# Mutating a helical minibinder against ribosomal protein bS20c

The target was bS20c, a chloroplast small ribosomal subunit protein from red algae of the Rhodymeniophycidae.

Target sequence: MSQISSTTKKKRITLRNRHRNKRYKLSIKVAIKRYLSSVQSSQNNEKISTICQKNLSLVYKRIDKAVKRKVMHQNTASRKKAKLAKIINYTSIN

The site was a helical surface rich in lysine and arginine, with a nonpolar stretch running toward the C-terminal loop. The binder was an 87-residue design that met it with two helices.

Starting design: EPGRGGGEERRREERRRRRRRRRREELEDEFEELLIMYKIAKNKYKNNKEKVLESGDPKLLAKLRAIKRFIIRSKDILKEMAAVLAA

This is the structural model for those sequences.
């Protein structure tokens, strides 16, 4: 009884942690897609560039939260932020 | 004894499979993200190349060169990712 219960509890905790980590990763993915979509549609429009910056800020917040929760390594997060920030600069070539 | 050894090996193999699947999913996500960024950069370069060249503005020329470098490097990286994903 207790041995079976202990194995079942460990399995349940492992699955919960996987689901939690997956939710953090999905949250970041959705934010990135929203950001890139806004950049793709917003070329040469200053008002739309402000929207792109707000979407990028949301991506940064979600990445930082994932780093705090140890879902993403800090070095990986830094590289991803830098790459995404680079693309918004192309909307300002005017 | 066979059942005991088989269970632990099965769990280790399942952990290895999950890690491989996770790595592939991460690569697919990175490929999609880079592809979108590549398309944005190509479009921006095409739409602005002539104006920036005519302007002669050193800051705009530097940005145009940076976009071109990103396009070239991104294309190479996308080809490598596609080859890995096809395997």
């Amino acid at each position: 009884m207790s041995q079976i219960s202990s194995t079942t509890k460990k399995k349940r905790i492992t699955l919960r942690n996987r689901h939690r980590n997956k939710r953090y990763k999905l949250s970041i993915k959705v934010a990135i897609k929203r950001y890139l979509s806004s950049v793709q549609s917003s070329q040469n429009n200053e008002k739309i560039s402000t929207i792109c910056q707000k979407n990028l800020s949301l991506v940064y917040k979600r990445i930082d939260k994932a780093v705090k929760r140890k879902v993403m390594h800090q070095n990986t997060a830094s590289r991803k932020k830098a790459k995404l920030a680079k693309i918004i600069n192309y909307t300002s070539i005017n | 004894e066979p059942g005991r050894g088989g269970g632990e090996e099965r769990r280790r193999e399942e952990r290895r499979r999950r890690r491989r699947r996770r790595r592939r999913e991460e690569l697919e996500d990175e490929f999609e993200e880079l592809l979108i960024m590549y398309k944005i950069a190509k479009n921006k370069y095409k739409n602005n190349k002539e104006k920036v060249l005519e302007s002669g503005d050193p800051k705009l020329l530097a940005k145009l060169r940076a976009i071109k470098r990103f396009i070239i490097r991104s294309k190479d990286i996308l080809k490598e990712m596609a080859a890995v994903l096809a395997a």

All structures and binding effects here came from computational prediction, not from laboratory tests. Each step mutated the best design so far, called the template. Residues belong to the binder unless marked as the target's.

## 1. I36Y/I40M

In the first helix, I36 rested on target L36, and I40 lay against target V39, Q40 and I87. The I36Y/I40M variant was predicted to reduce affinity and was dropped.

Y36 kept its contact and added a hydrogen bond to target Q40, while M40 traded target I87 for T91. The compact isoleucines may have fitted better, though either mutation could have been responsible.

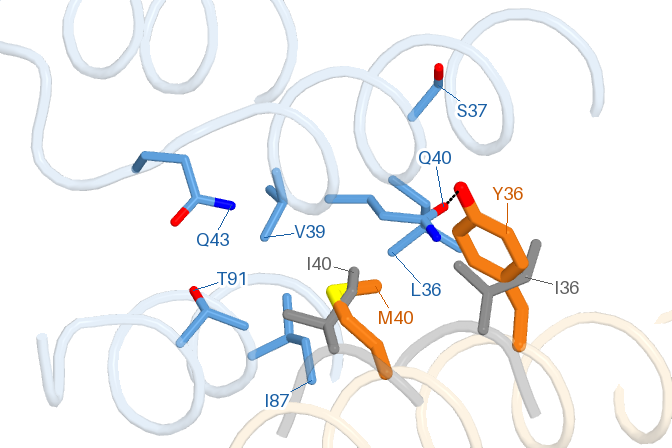
I36Y/I40M near target L36, V39, Q40 and I87, with old side chains gray, new ones orange and target residues blue. The close-ups each come from a single predicted structure, whose polar contacts are dashed; the text goes by what most predictions agree on, which may be fewer bonds.

## 2. R11E

R11, early in the first helix, had no stable target contact. Introduced into the template, R11E produced no net change in predicted binding and was not kept.

E11 made no lasting contact either, although L60 now reached target I93. The charge reversal was probably too far from the interface to matter.

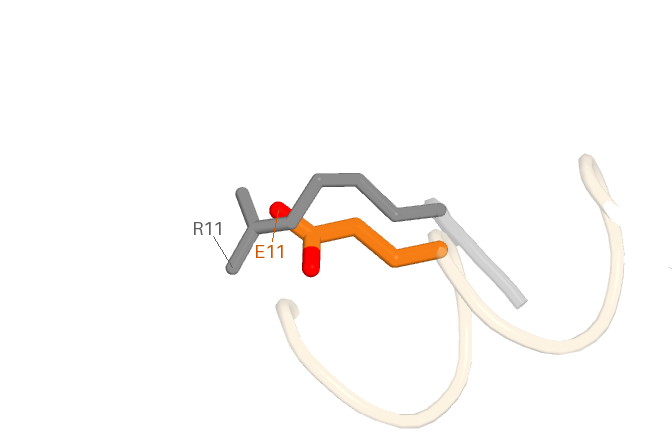
R11E, with no target residue close enough to be drawn.

## 3. E33V/N48L

E33 lay against target I32 and L36 and formed a salt bridge with target K80. Farther along the helix, N48 touched target I93. Computationally, the binder carrying E33V/N48L bound far less favorably than the template and was discarded.

The model could not place this binder reliably, so its contacts were unreadable. Removing an acid near the target's lysines may have hurt, as may making position 48 nonpolar.

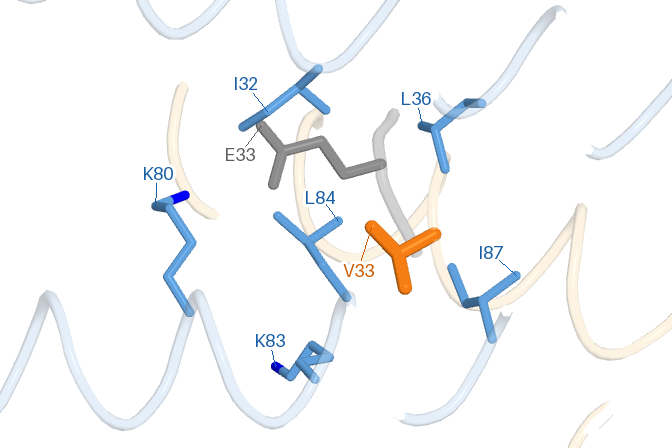
E33V, with target I32, L36, K80 and K83.

## 4. R18Y

Binder R18 pressed against target R18, putting two positive charges together. The R18Y variant was predicted to enhance affinity and became the template.

Y18 still lay against the target arginine. It likely relieved the repulsion while offering an aromatic face, a good partner for a guanidinium group.

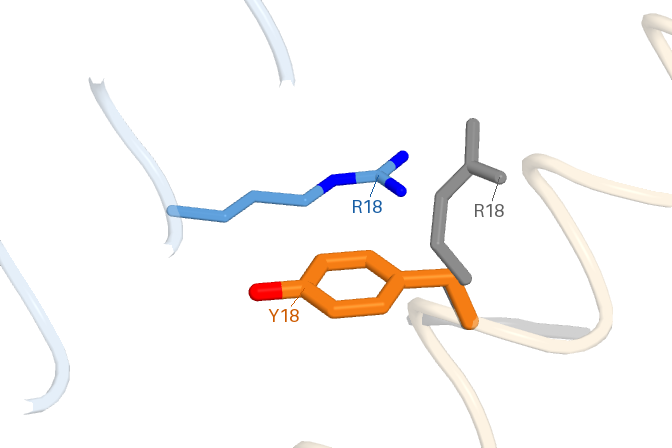
R18Y beside target R18.

## 5. D29N/I67S

D29 formed a salt bridge with target K29, and I67, in the second helix, touched target Y90 and I93. In the template, D29N/I67S produced a predicted gain in binding, and both mutations were carried forward.

N29 hydrogen-bonded to target K29, which gained a salt bridge with E32. S67 retained only target Y90. K44 switched its backbone hydrogen bond from target T91 to S42, and I40 lost target V39 and I87. The interface seemed to have resettled, and neither mutation could be credited alone.

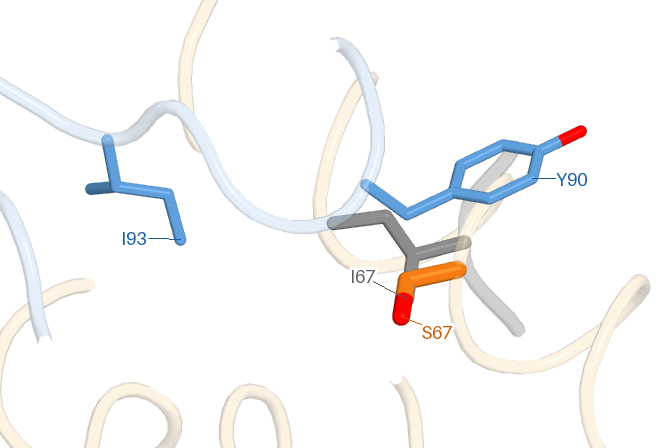
I67S, with target Y90 and I93.

## 6. I40V

I40 now sat against target L36 and Q40. Computationally, the I40V binder bound unfavorably compared with the template, so isoleucine stayed.

V40 touched target V39 and Q40 but no longer L36. Valine is one carbon shorter and probably filled the space less well. Together with the methionine in step 1, this suggested that shape mattered beyond simple hydrophobicity.

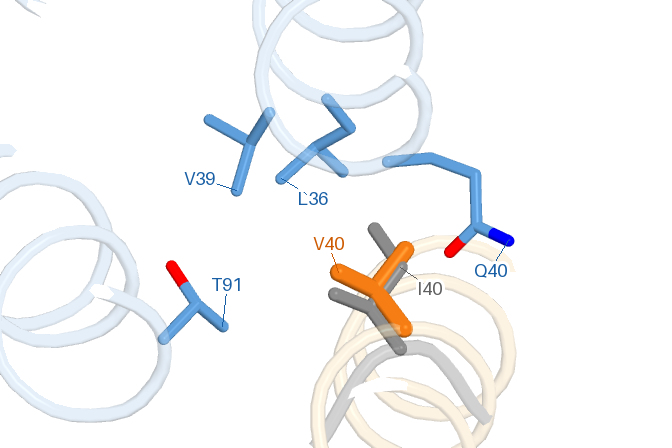
I40V among target L36, V39, Q40 and T91.

## 7. R11V/L60I

In this template, R11 touched target T7, and L60, in the second helix, touched target I93. The R11V/L60I variant was affinity-neutral in the prediction and was set aside.

V11 had no persistent partner, and I60 only grazed target N94. Both original contacts were apparently peripheral.

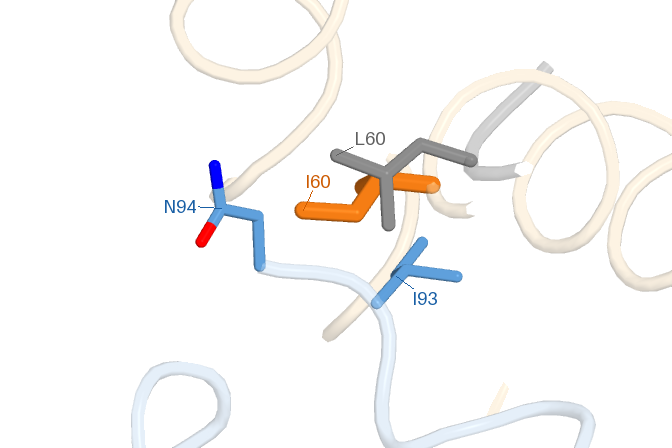
L60I, with target I93 and N94.

## 8. G5L/K44F

G5, near the N-terminus, had no regular target contact. K44 hydrogen-bonded to the backbone of target S42 and rested on target T91. Adding G5L/K44F left predicted binding about the same, and the template stood.

L5 found no partner, but F44 spread across target Y90, T91, S92 and I93. I40 gained contacts with target V39 and Q43, while V52 lost target I93. The new packing may only have offset the lost interactions.

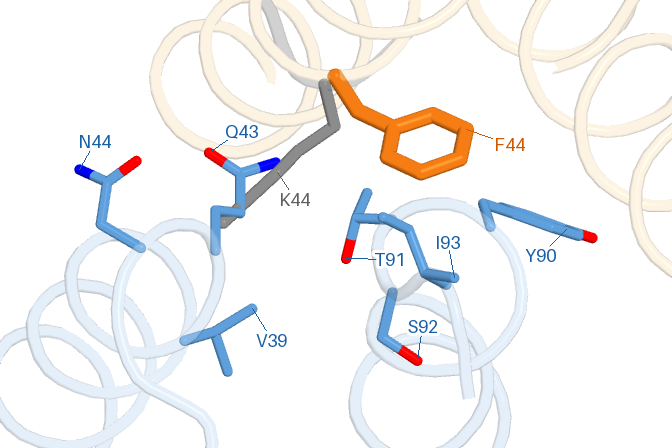
K44F, with target Y90, T91, S92 and I93.

## 9. E32P/K63R

E32 formed salt bridges with target K29 and K33, and K63 hydrogen-bonded to the backbone of target S92. Computationally, the binder carrying E32P/K63R bound much worse than the template and was rejected.

P32 had no stable contact, and R63 leaned on target N89. Y18, E26 and E30 also lost their respective partners, target R18, K25 and K80. Proline cannot donate a helical backbone hydrogen bond, so distortion of the first helix was a plausible cause, though it was not tested alone.

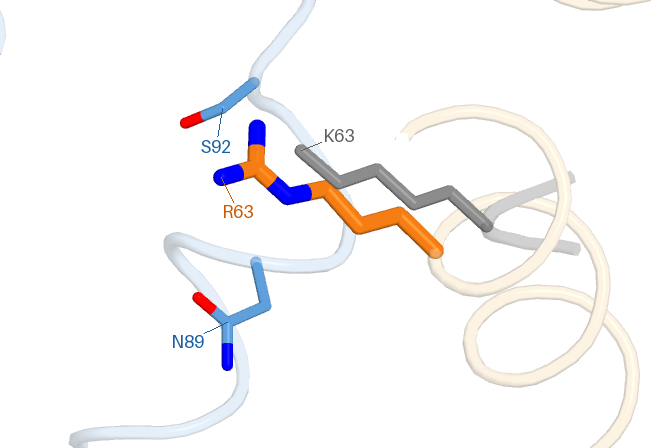
K63R, with target N89 and S92.

## 10. R22L/E26D

R22 only brushed target K25, while E26, one turn along, formed a salt bridge with it. The R22L/E26D variant was predicted to be affinity-neutral and was not adopted.

L22 stayed marginal, and D26 preserved the salt bridge. The flexible target lysine could presumably reach either acid.

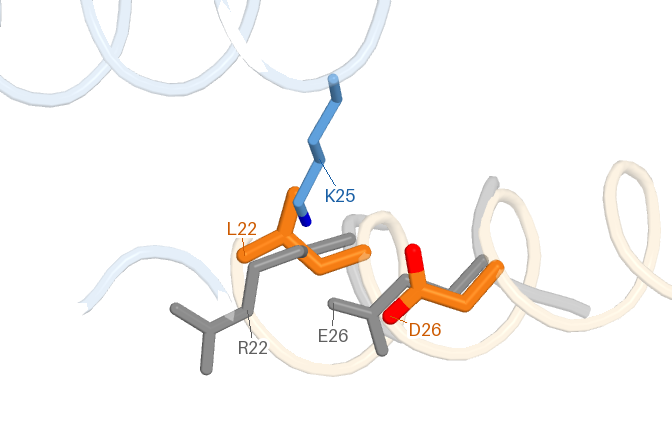
R22L/E26D beside target K25.

## 11. E30D/N48H

E30 formed salt bridges with target K80 and K83, and N48 touched target I93. Introduced into the template, E30D/N48H produced a predicted loss in binding and was dropped.

H48 kept its contact, but D30 made only glancing contact with target K80. Aspartate was probably too short for these lysines, although a cost from histidine could not be excluded.

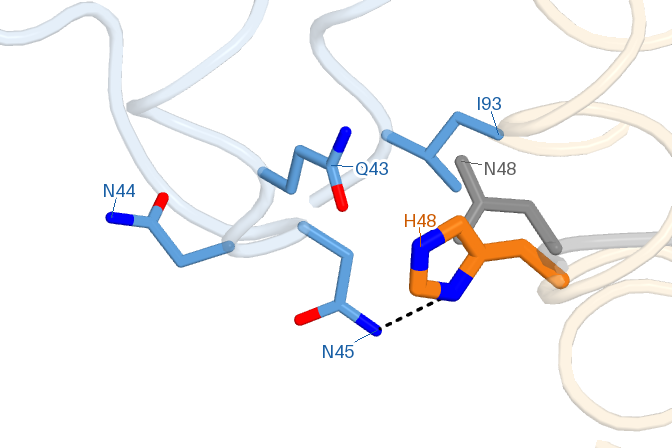
N48H, with target Q43, N44, N45 and I93.

## 12. R11E

R11E returned in a template where R11 touched target T7. Computationally, this binder bound comparably to the template, and arginine stayed.

E11 hardly reached target T7. As in steps 2 and 7, the side chain at this position seemed to matter little.

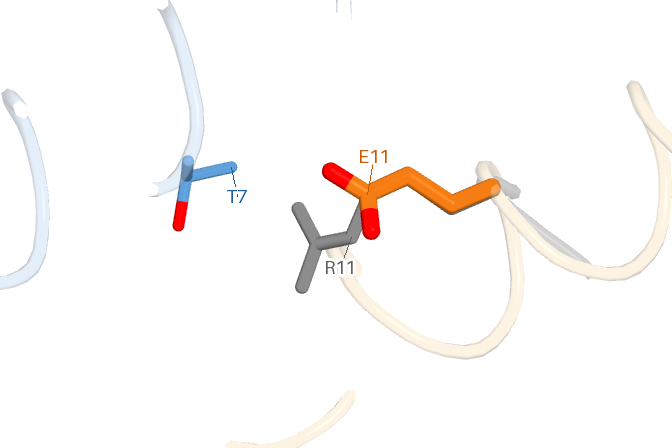
R11E near target T7.

## 13. Y18W/I40V

Y18 lay against target R18, and I40 against target L36 and Q40. The Y18W/I40V variant was predicted to reduce affinity sharply and was discarded.

W18 still touched target R18, and V40 again exchanged target L36 for V39. The loss exceeded that of I40V alone, suggesting that tryptophan added a penalty, though the contacts did not show why.

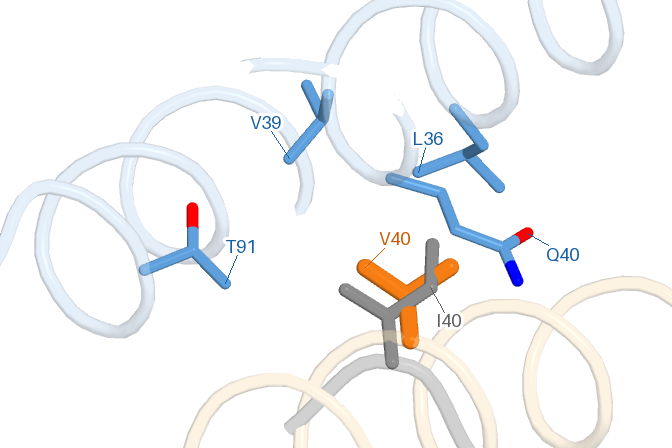
I40V, with target L36, V39, Q40 and T91.

## 14. K63N/A66Q

In the second helix, K63 hydrogen-bonded to the backbone of target S92, and A66 skimmed target Y90. Introducing K63N/A66Q produced no net change in modelled binding, so neither was kept.

N63 only grazed target N89 and Y90, Q66 stayed marginal, and L60 picked up target N94. The hydrogen bond appeared dispensable, which pointed further toward proline as the problem in step 9.

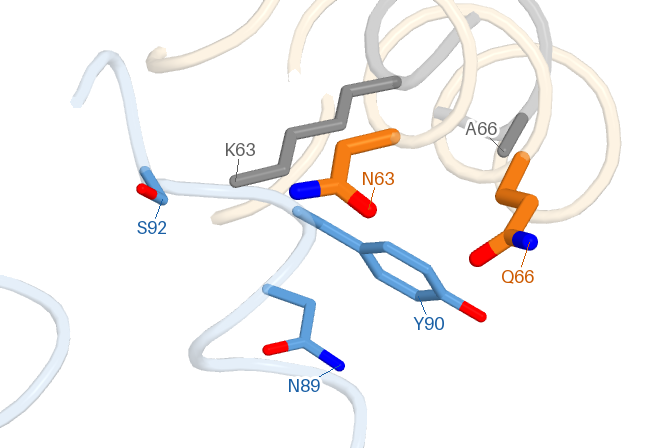
K63N/A66Q, with target N89, Y90 and S92.

## 15. E33D/K44F

E33 touched target I32 and formed a salt bridge with target K80. K44 contacted target T91 and the backbone of target S42. Computationally, the binder carrying E33D/K44F bound favorably compared with the template and replaced it.

D33 rested on target L36 without the salt bridge, and F44 covered target Y90, S92 and I93. I36 gained target Q40, while E30 lost target K83 and E32 lost target K29. Since G5L/K44F had been neutral, the shorter acid may have helped the helix settle around the new aromatic packing, but E33D was never tested alone.

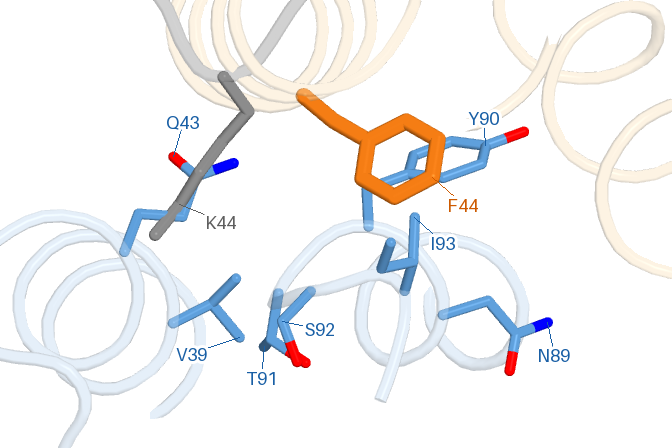
K44F, with target V39, Y90, S92 and I93.

## 16. A41L/A66G

A41 sat against target Y90, which A66 only brushed from the other helix. The A41L/A66G variant was predicted to leave affinity about the same and was not retained.

L41 reached target I87 as well as Y90, and G66 remained marginal. F44 shifted from target S92 to T91, while K63 and F70 gained target N89 and K86, respectively. There seemed to be room for leucine, without a clear benefit.

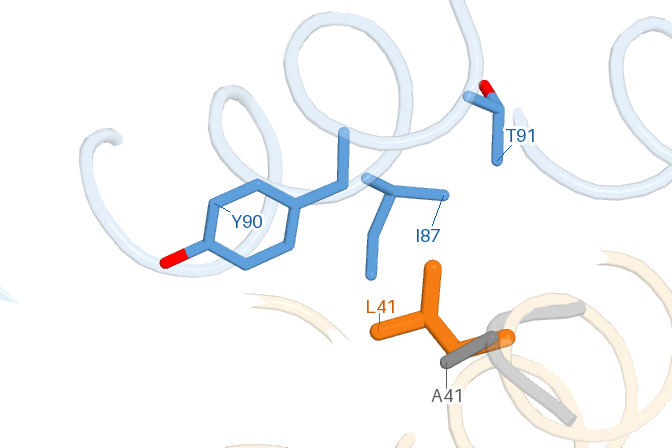
A41L, with target I87, Y90 and T91.

## 17. A66G

A66, at the fringe of target Y90, was next mutated alone. In the template, A66G produced no net change in predicted binding, and alanine stayed.

The backbone of G66 hydrogen-bonded to target Y90. Since glutamine had also been tolerated, this side chain probably contributed little.

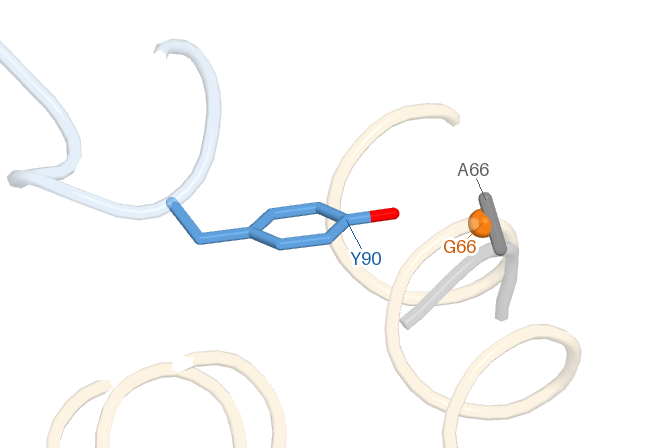
A66G beside target Y90.

## 18. E26D/V84A

E26 formed a salt bridge with target K25, while V84, near the binder's C-terminus, had no lasting target contact. Computationally, the E26D/V84A binder bound comparably to the template and was not kept.

D26 held the salt bridge, and A84 stayed off the interface. As in step 10, charge seemed to matter more than length at position 26.

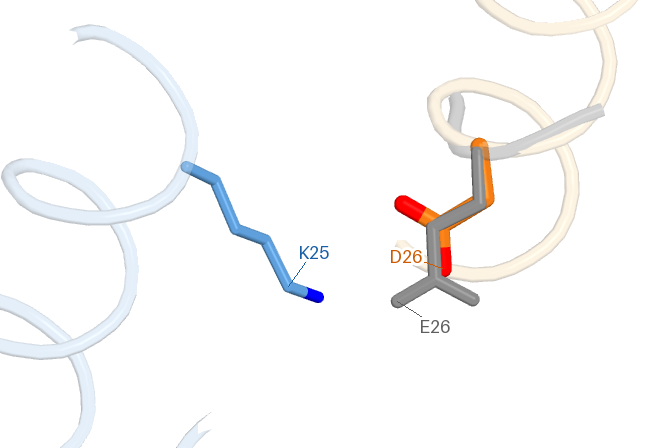
E26D beside target K25.

## The final design and what the target wants

The best design came from step 15 and carried R18Y/D29N/E33D/K44F/I67S. It was predicted to bind far better than the starting design, with a confidently modelled interface.

Final sequence: EPGRGGGEERRREERRRYRRRRRREELENEFEDLLIMYKIAKNFYKNNKEKVLESGDPKLLAKLRASKRFIIRSKDILKEMAAVLAA

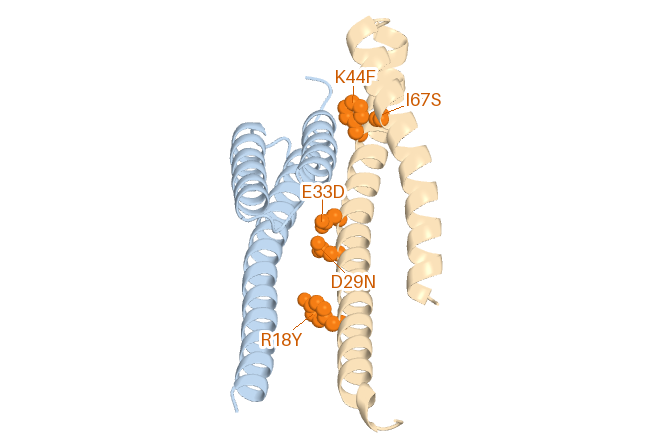
The final complex, with the target pale blue, the binder pale orange and side chains that differ from the start as orange spheres.

The predictions favored a nonpolar core of I36, M37 and I40 over target L36, V39, Q40 and I87, with isoleucine preferred to valine at position 40. Beside it, A41, F44, S67 and F70 gathered around target Y90, while F44 and N48 met target I93. M37 and F70 were never varied, so their roles rested on contacts alone.

Along the basic stretch, the predictions favored tyrosine opposite target R18, either acid at position 26 for target K25, and the longer glutamate at position 30 for target K80. Asparagine at 29 and aspartate at 33 belonged to improved designs, though only as parts of pairs. Positions 11, 60, 63 and 66 appeared tolerant.

The predictions argued against placing arginine opposite target R18 or shortening I40. On the evidence of paired mutations, they also disfavored proline within the first helix, tryptophan at 18, I36Y/I40M, E30D/N48H and E33V/N48L.